# Nanobody mutations at the SixA interface

The target was the phosphohistidine phosphatase SixA from Methanoregula.

Target sequence: MDLYLLRHGKAGQSPGGFDDNTRPLTAEGKKEIRNAGRFLKKRKIRFDGIATSPLLRARETAEIVAKVTGAKEDPAIWDELAPNGDPDTLCYQASQYGDDAVLLLVGHEPSLAGLISRVIAREGSASVALGKGGLAKIRHFSFEHSPSGELQWLLTSGLLSEME

Starting nanobody, numbered sequentially along the chain: QVQLQESGGGLVQAGGSLRLSCAASGQTFGIGVMGWFRQAPGKEREFVALIFLLSGDTYYADSVQGRFTISRDNAETTVYLQMNSLKPEDTAVYYCAADTFVRSGSGPSQIYWGQGTQVTVSS

Folding the sequences together gives this model.
């Protein structure tokens, strides 16, 4: 299966200033995510599923990409994509989509960078950075006892912005 | 730090061809993508082409699709832009760019830019 990983866009302060879960995307964050969405649309990517963290900034990120890419169904909310979600449970749930599926996961650091690092193996020899609005593609993703696949590319929000 | 050096710019007749090179030096470990951007006088810098160094995948701007080809050497620290069927509209300064997904320290990834090489297409 093809697995796409997207970190939520730049977020603002929550209403009332106290609840991290309700921090919305900024206008800049929405623009960053539209840039990522347009890149995916130009590559003619169609997702069989879009899953998102329950946090507002991730849900808004997933909704923007779903709209720009013309997704048929609304993004699904997965608690495993929340900052405290279990990485192996997340990988197992993603792997259930089957070998030909194209899936987008919208989440947070460090979990998304951690997944990428495990796929490329060599833990401790390199550190992956996935900034806000950053987008990565893993090809031939599978999960037995550990995640496997091939990192095809990673794009920062900065580079995506320069491409518009 | 990564340093990028472009070469191969110059004057060419419309319909002609030119090949640009970009050599990366310094801390080149972990460069995941390289590419080309261009800026014509009085215009904003625009995207031309990318190559993803892990997979060899390529991506092009619509305006150059089918005319330009980005490629890399076997060492994966030098990229080329083969520009065919050149038009006066292709006249610009061409900048090499590189981005990293792996850092050897605690710093964030960032875009590295070359100094630029002039391409002039005469009618």
């Amino acid at each position: 299966m093809d697995l796409y990983l997207l970190r939520h866009g730049k977020a603002g302060q929550s209403p009332g200033g106290f609840d991290d879960n309700t921090r919305p995307l900024t206008a800049e964050g929405k623009k960053e995510i539209r840039n990522a969405g347009r890149f995916l649309k130009k590559r003619k990517i169609r997702f069989d599923g879009i899953a998102t963290s329950p946090l507002l900034r991730a849900r808004e990120t997933a909704e923007i990409v779903a709209k720009v890419t013309g997704a048929k169904e609304d993004p699904a909310i997965w608690d495993e994509l929340a900052p405290n979600g279990d990485p192996d449970t997340l990988c197992y749930q993603a792997s259930q989509y089957g070998d030909d599926a194209v899936l987008l996961l919208v989440g947070h650091e460090p979990s998304l960078a951690g997944l990428i690092s495990r796929v490329i193996a060599r833990e401790g020899s390199a550190s992956v950075a996935l900034g806000k609005g950053g987008l990565a593609k893993i090809r031939h993703f599978s999960f037995e006892h550990s995640p496997s696949g091939e990192l095809q590319w990673l794009l920062t929000s900065g580079l995506l912005s320069e491409m518009e | 730090q990564v340093q990028l050096q472009e070469s191969g710019g110059g004057l060419v007749q419309a319909g002609g061809s030119l090949r640009l090179s970009c050599a990366a030096s310094g801390q080149t470990f972990g460069i995941g993508v390289m590419g080309w951007f261009r800026q014509a006088p009085g215009k904003e810098r625009e995207f031309v082409a990318l190559i993803f160094l892990l997979s060899g995948d390529t991506y092009y701007a619509d305006s150059v699709q089918g005319r330009f080809t980005i490629s890399r050497d076997n060492a994966e620290t030098t990229v080329y832009l083969q520009m065919n069927s050149l038009k006066p509209e292709d006249t610009a300064v061409y900048y090499c760019a590189a981005d990293t997904f792996v850092r050897s320290g605690s710093g964030p990834s960032q875009i590295y830019w070359g100094q630029g090489t002039q391409v002039t297409v005469s009618s």

All structures and binding effects were computed, and none was measured.

## The CDR3 and CDR2 loops

The first trial combined Asp99→Gly and Arg103→Trp in the binder's CDR3. Asp99 had hydrogen-bonded to target Thr156 and rested against Leu159, while the binder's Arg103 grazed target Ser127 and Ala129. Predicted affinity turned out far lower. Neither new residue held a steady contact, and either could have been responsible. The starting design remained the parent sequence, the best so far and the basis for the next trial.

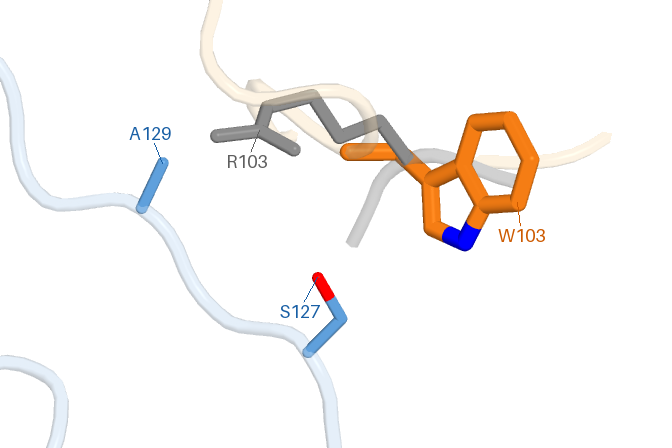
Arg103→Trp near target Ser127 and Ala129, with the old side chain gray, the new one orange and target residues blue. The close-ups each come from a single predicted structure, whose polar contacts are dashed; the description keeps to bonds found in a majority of the models.

Leu50→His and Asp99→Asn altered a CDR2 contact with target Leu159 and Met163, along with the partner of target Thr156. Benchmarked against the parent sequence, this variant ranked far lower for predicted binding. It could not be placed reliably on SixA. Polar histidine may have suited that hydrophobic patch poorly, but its effect was not isolated.

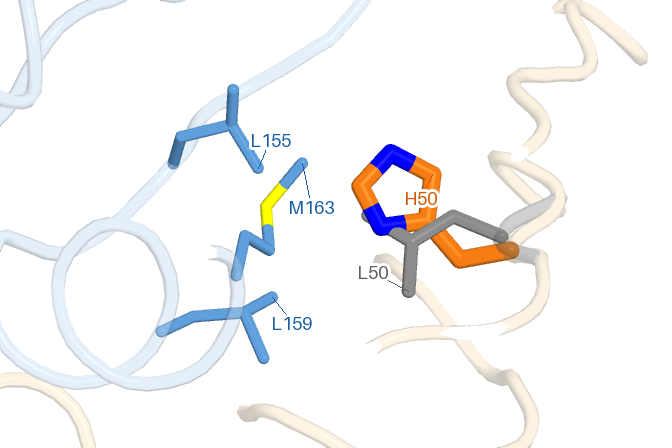
Leu50→His laid onto the parent pose, near target Leu155, Leu159 and Met163.

Ser55→Thr added a methyl group to a residue that hydrogen-bonded to the backbone of target Gln152. The modelling suggested a less potent binder. That bond survived, and binder Asp57 gained one to the same glutamine, so the contacts did not explain the decline.

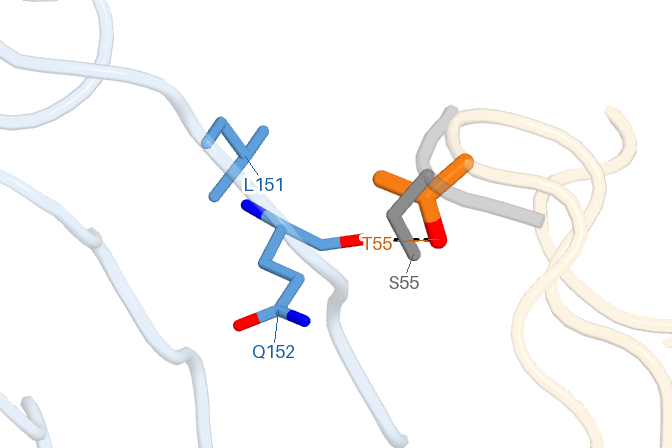
Ser55→Thr beside target Leu151 and Gln152.

Phe101→Lys came with Val102→Asp. Phe101 had lain against target Val128 and Leu154 and shared a backbone hydrogen bond with Ala129; the valine touched target Ala126. On this prediction, the pair made binding weaker. Lys101 only brushed target Ser127, and Asp102 met target Gly131. Trading hydrophobic side chains for charges probably sacrificed useful packing.

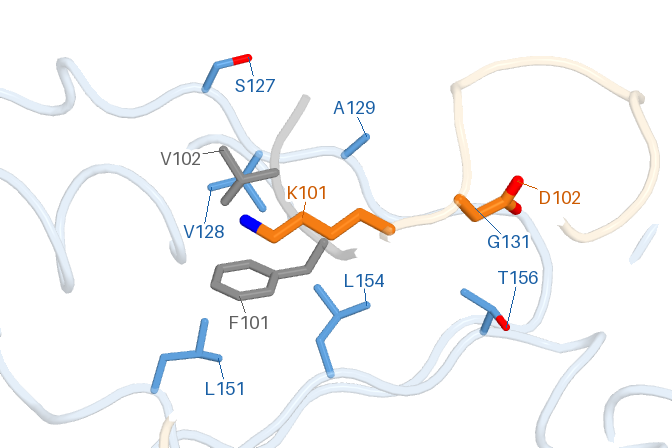
Phe101→Lys and Val102→Asp near target Val128, Ala129, Gly131 and Leu154.

Phe52→Tyr and Tyr59→Pro changed two CDR2 aromatics, the first resting on target Trp153 and Leu155, the second on target Phe39, Lys42, Arg43 and Met163. For predicted binding, the pair was severely detrimental, and no trustworthy pose emerged. Proline may have distorted the backbone while removing a broad contact, or the added hydroxyl at 52 may have fitted poorly.

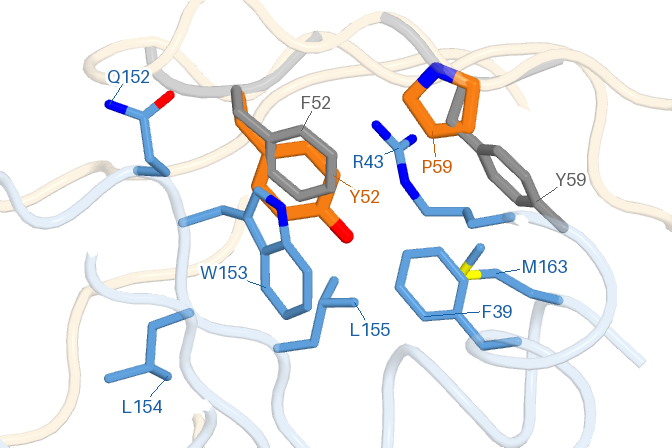
Phe52→Tyr and Tyr59→Pro laid onto the parent pose, near target Phe39, Arg43, Trp153 and Leu155.

Ser55→Gln lengthened the side chain bonded to the backbone of target Gln152. Expected affinity was essentially unchanged, and the parent sequence stayed. Gln55 bonded to the backbone of target Leu151 instead, while binder Asp57 bonded to target Gln152. The new polar contacts apparently stood in for the old one.

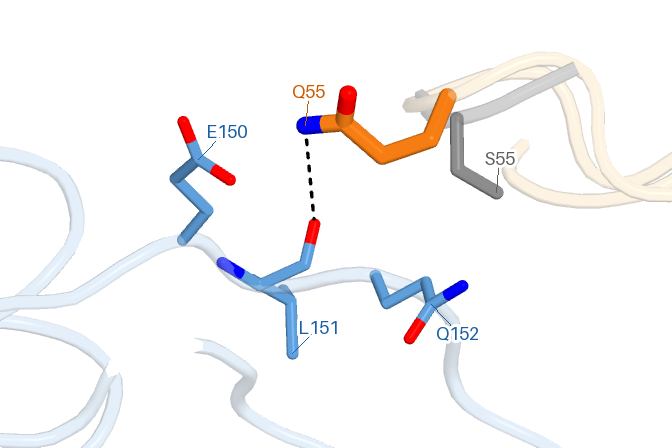
Ser55→Gln beside target Glu150, Leu151 and Gln152.

## The target surface from Trp153 to Leu159

Asp99→Glu extended the acid touching target Thr156 and Leu159 by one methylene. Computed affinity turned out higher, and this variant became the parent sequence. Glu99 kept those contacts and added a hydrogen bond to the backbone of target Thr156, although binder Leu50 lost touch with target Leu159. The extra reach probably let the carboxylate engage the threonine more fully.

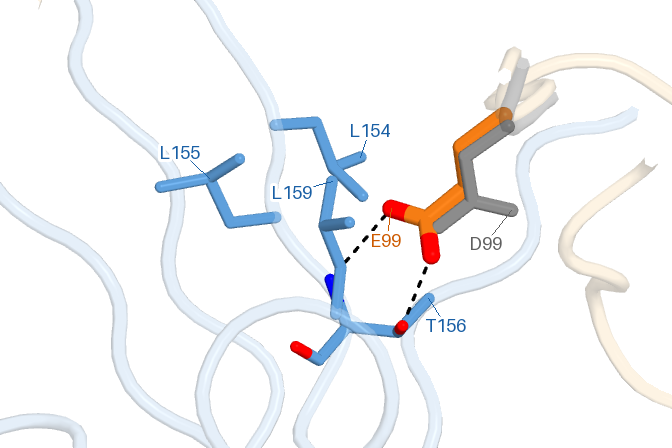
Asp99→Glu beside target Thr156 and Leu159.

Phe52→Leu removed a ring that, in the new parent sequence, sat against target Phe39, Trp153 and Leu155. The variant ranked far lower for predicted binding. Leu52 retained only target Trp153, and a new contact between binder Val33 and target Leu155 did not make up the difference. Leucine was probably too short to span the patch.

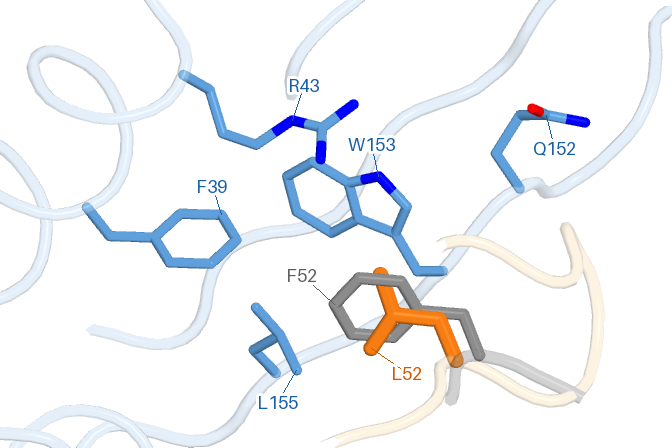
Phe52→Leu near target Phe39, Trp153 and Leu155.

Phe52→Ile replaced the same ring with a side chain branched next to the backbone. This was predicted to render the binder much less potent. With no dependable pose, its contacts could not be read, but hydrophobicity alone seemed insufficient here.

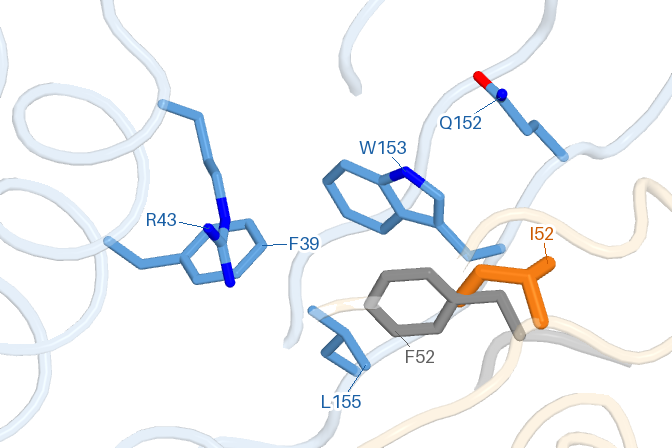
Phe52→Ile with target Phe39, Trp153 and Leu155.

Phe52→Leu returned alongside Ser109→Asp, at a CDR3 serine that had skimmed target Ala129 and Thr156. In the model, binding became much weaker. Asp109 settled against target Thr156, while Leu52 again reached only target Trp153. Given its effect alone, the leucine was the likely cause.

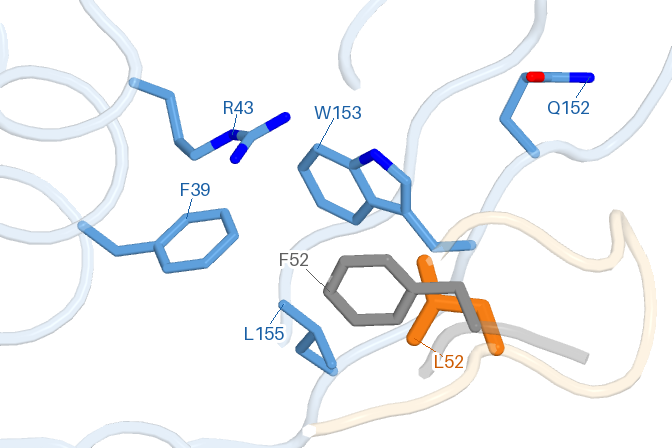
Phe52→Leu beside target Phe39, Trp153 and Leu155.

## The aromatic contacts and neighbouring CDR3 residues

Tyr59→Phe and Phe101→Tyr removed one hydroxyl and added another. Tyr59 had contacted target Phe39, Lys42, Arg43 and Met163; binder Phe101 had touched target Leu151 and Leu154 and bonded to the Ala129 backbone. As far as predicted binding went, the pair was roughly neutral and was not kept. Phe59 preserved the tyrosine's contacts, suggesting that the ring mattered more than the hydroxyl. Tyr101 stayed on target Leu154 and hydrogen-bonded to its backbone, perhaps offsetting the contacts it gave up.

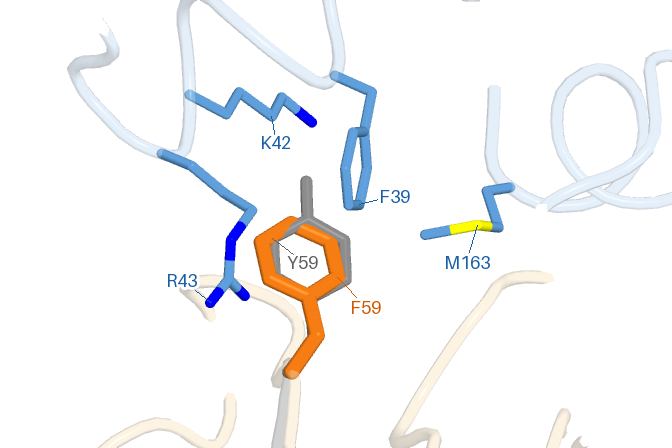
Tyr59→Phe among target Phe39, Lys42, Arg43 and Met163.

Glu99→His and Val102→Ser replaced the acid holding target Thr156 and a valine that grazed target Ser127. Modelled affinity was sharply reduced. His99 still bonded to the threonine but no longer to its backbone. Ser102 took over the backbone bond to target Ala129 from binder Phe101, which also left target Leu151, and binder Arg103 lost its bond to target Ser127. The bulky imidazole may have unsettled the loop, although the serine could have contributed.

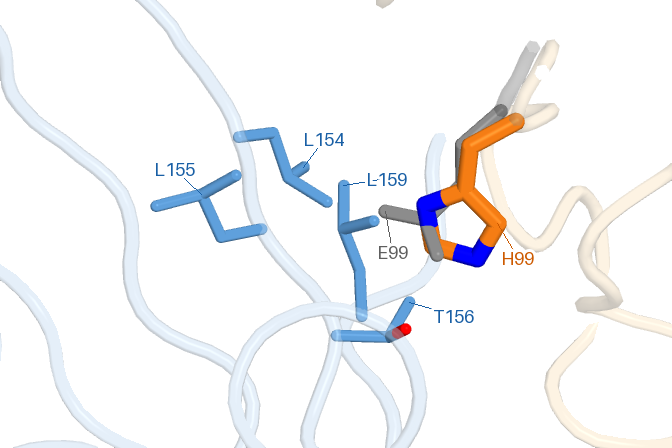
Glu99→His beside target Thr156 and Leu159.

Phe52→Met put a flexible chain where the ring had met target Phe39, Trp153 and Leu155. Predicted affinity turned out about the same, and phenylalanine stayed. Met52 kept both target Trp153 and Leu155, so its longer, unbranched shape probably covered ground that leucine could not.

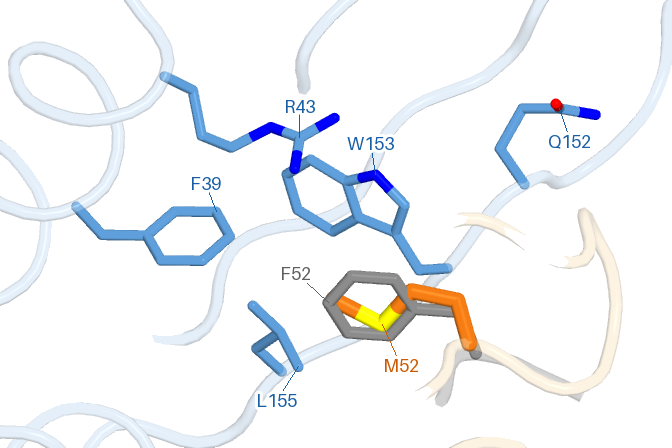
Phe52→Met near target Phe39, Trp153 and Leu155.

Val102→Ala and Ile111→Leu changed a light contact with target Ser127 and a firmer one with target Gly158 and Leu159. The variant ranked about level with the parent sequence for computed binding and was not retained. Ala102 nestled against target Ala129 and took over binder Phe101's backbone bond, while Leu111 only skimmed target Leu159 and Glu162. Binder Asp62 lost a salt bridge to target Lys42. Gains and losses may have cancelled.

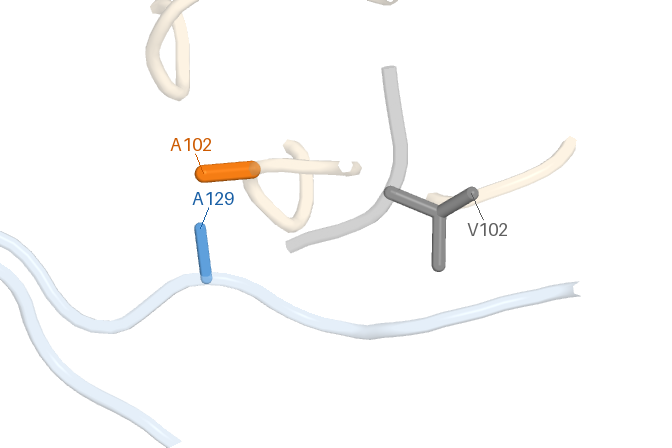
Val102→Ala beside target Ala129, with the old binder laid onto the new pose.

Glu99→Ser and Arg103→Lys altered the hydrogen-bond partners of target Thr156 and Ser127, respectively. The binder was predicted to be about equally potent, so the parent sequence stood. Ser99 scarcely reached the target, whereas Lys103 kept its backbone bond and lay along target Ser127, Val128 and Ala129. That packing may have compensated; the hydrogen bonds from position 99 were apparently not indispensable.

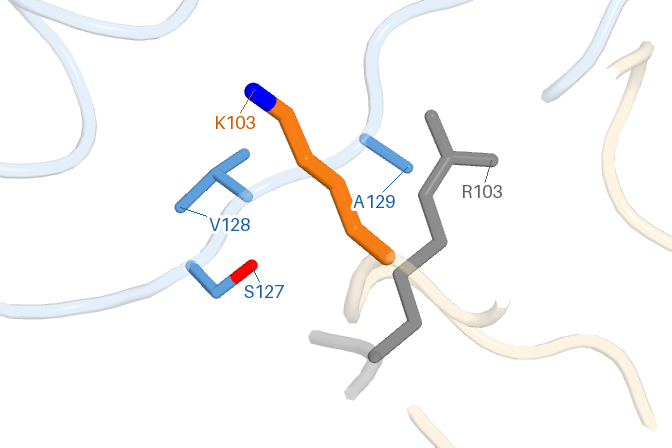
Arg103→Lys along target Ser127, Val128 and Ala129.

## The polar edge of CDR2

Asp57→Glu came with Arg103→Leu. Asp57 had only just reached target Arg43, and binder Arg103 had a backbone bond to target Ser127. On this prediction, the pair made binding stronger, and both mutations entered the parent sequence. Glu57 formed salt bridges with target Arg43 and Lys137. Leu103 made little contact, but the loop's backbone bonds shifted: binder Val102 now paired with target Ala129, and binder Ser104 with target Ser127. The longer acid was a plausible contributor, though its effect was not separated from the loop's.

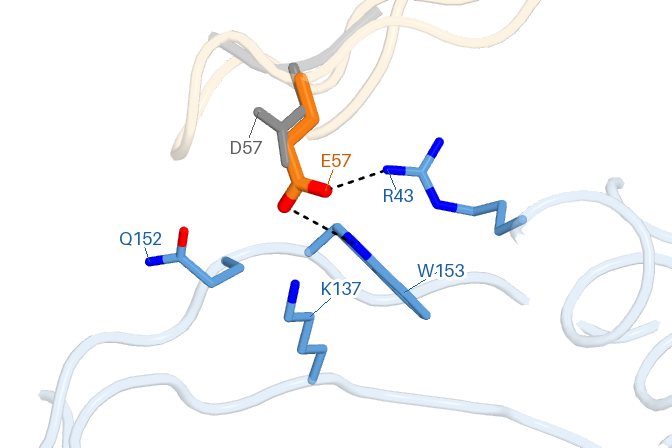
Asp57→Glu near target Arg43 and Lys137.

Glu57→Lys and Thr58→Gly reversed the charge bridging target Arg43 and Lys137 and trimmed a neighbour whose backbone bonded to that arginine. For predicted binding, this was strongly detrimental. The salt bridges vanished, Lys57 sat near target Arg139, and Gly58 held no stable contact. Charge repulsion probably played a part, perhaps alongside glycine's flexibility.

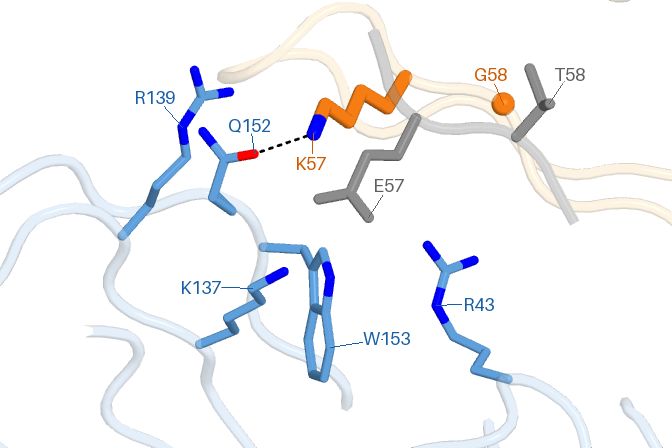
Glu57→Lys and Thr58→Gly near target Arg43, Lys137 and Arg139.

Ser55→Asp placed a charge where serine had bonded to the backbone of target Gln152. Expected affinity was greatly reduced. Asp55 still bonded to that glutamine, but not to its backbone. Binder Leu54 lost target Leu151, binder Glu57 lost target Lys137, and binder Val102 lost its bond to target Ala129. Unlike serine, threonine and glutamine, a charged aspartate side chain cannot donate a hydrogen bond, which may have displaced CDR2.

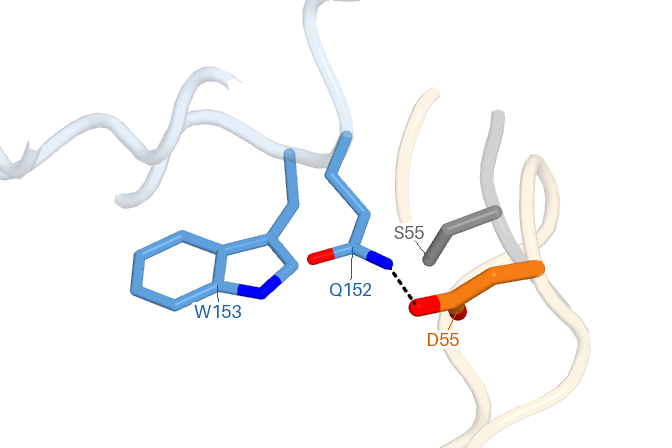
Ser55→Asp beside target Gln152 and Trp153.

## The whole interface

The best design carried Asp57→Glu, Asp99→Glu and Arg103→Leu. It outranked the start for predicted binding, and its interface was modelled with confidence.

Final sequence: QVQLQESGGGLVQAGGSLRLSCAASGQTFGIGVMGWFRQAPGKEREFVALIFLLSGETYYADSVQGRFTISRDNAETTVYLQMNSLKPEDTAVYYCAAETFVLSGSGPSQIYWGQGTQVTVSS

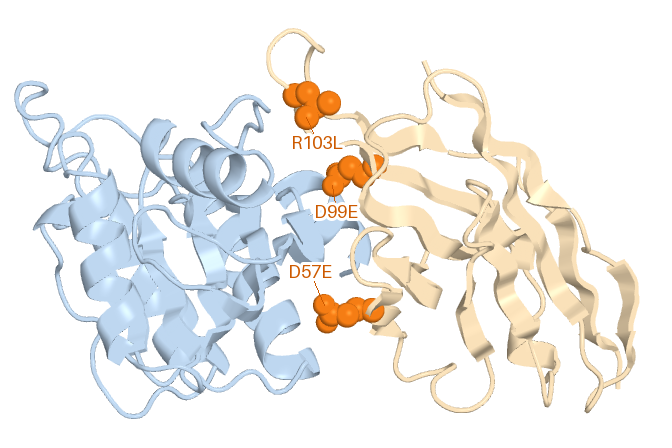
The final complex, with the target pale blue, the binder pale orange and the mutated side chains as orange spheres.

The predictions favored a hydrophobic centre with enough reach: phenylalanine or methionine at binder position 52 across target Trp153 and Leu155, an aromatic ring at binder 59 against target Phe39 and Met163, and another at binder 101 against target Leu154. The binder's framework residues Phe37, Arg45, Phe47 and Trp113 met the target helix bearing Glu162 and Met163, but were never varied.

Around that centre, they favored glutamate at binder 99 for target Thr156 and a hydrogen-bond donor, serine or glutamine, at binder 55. Glutamate at binder 57 appeared to suit target Arg43 and Lys137, though it was introduced only together with binder Leu103.

They disfavored leucine or isoleucine at binder 52 and threonine or aspartate at 55. Paired mutations gave less certain warnings against histidine at 50, lysine at 57, proline at 59, glycine, asparagine or histidine at 99, and charges at 101 and 102.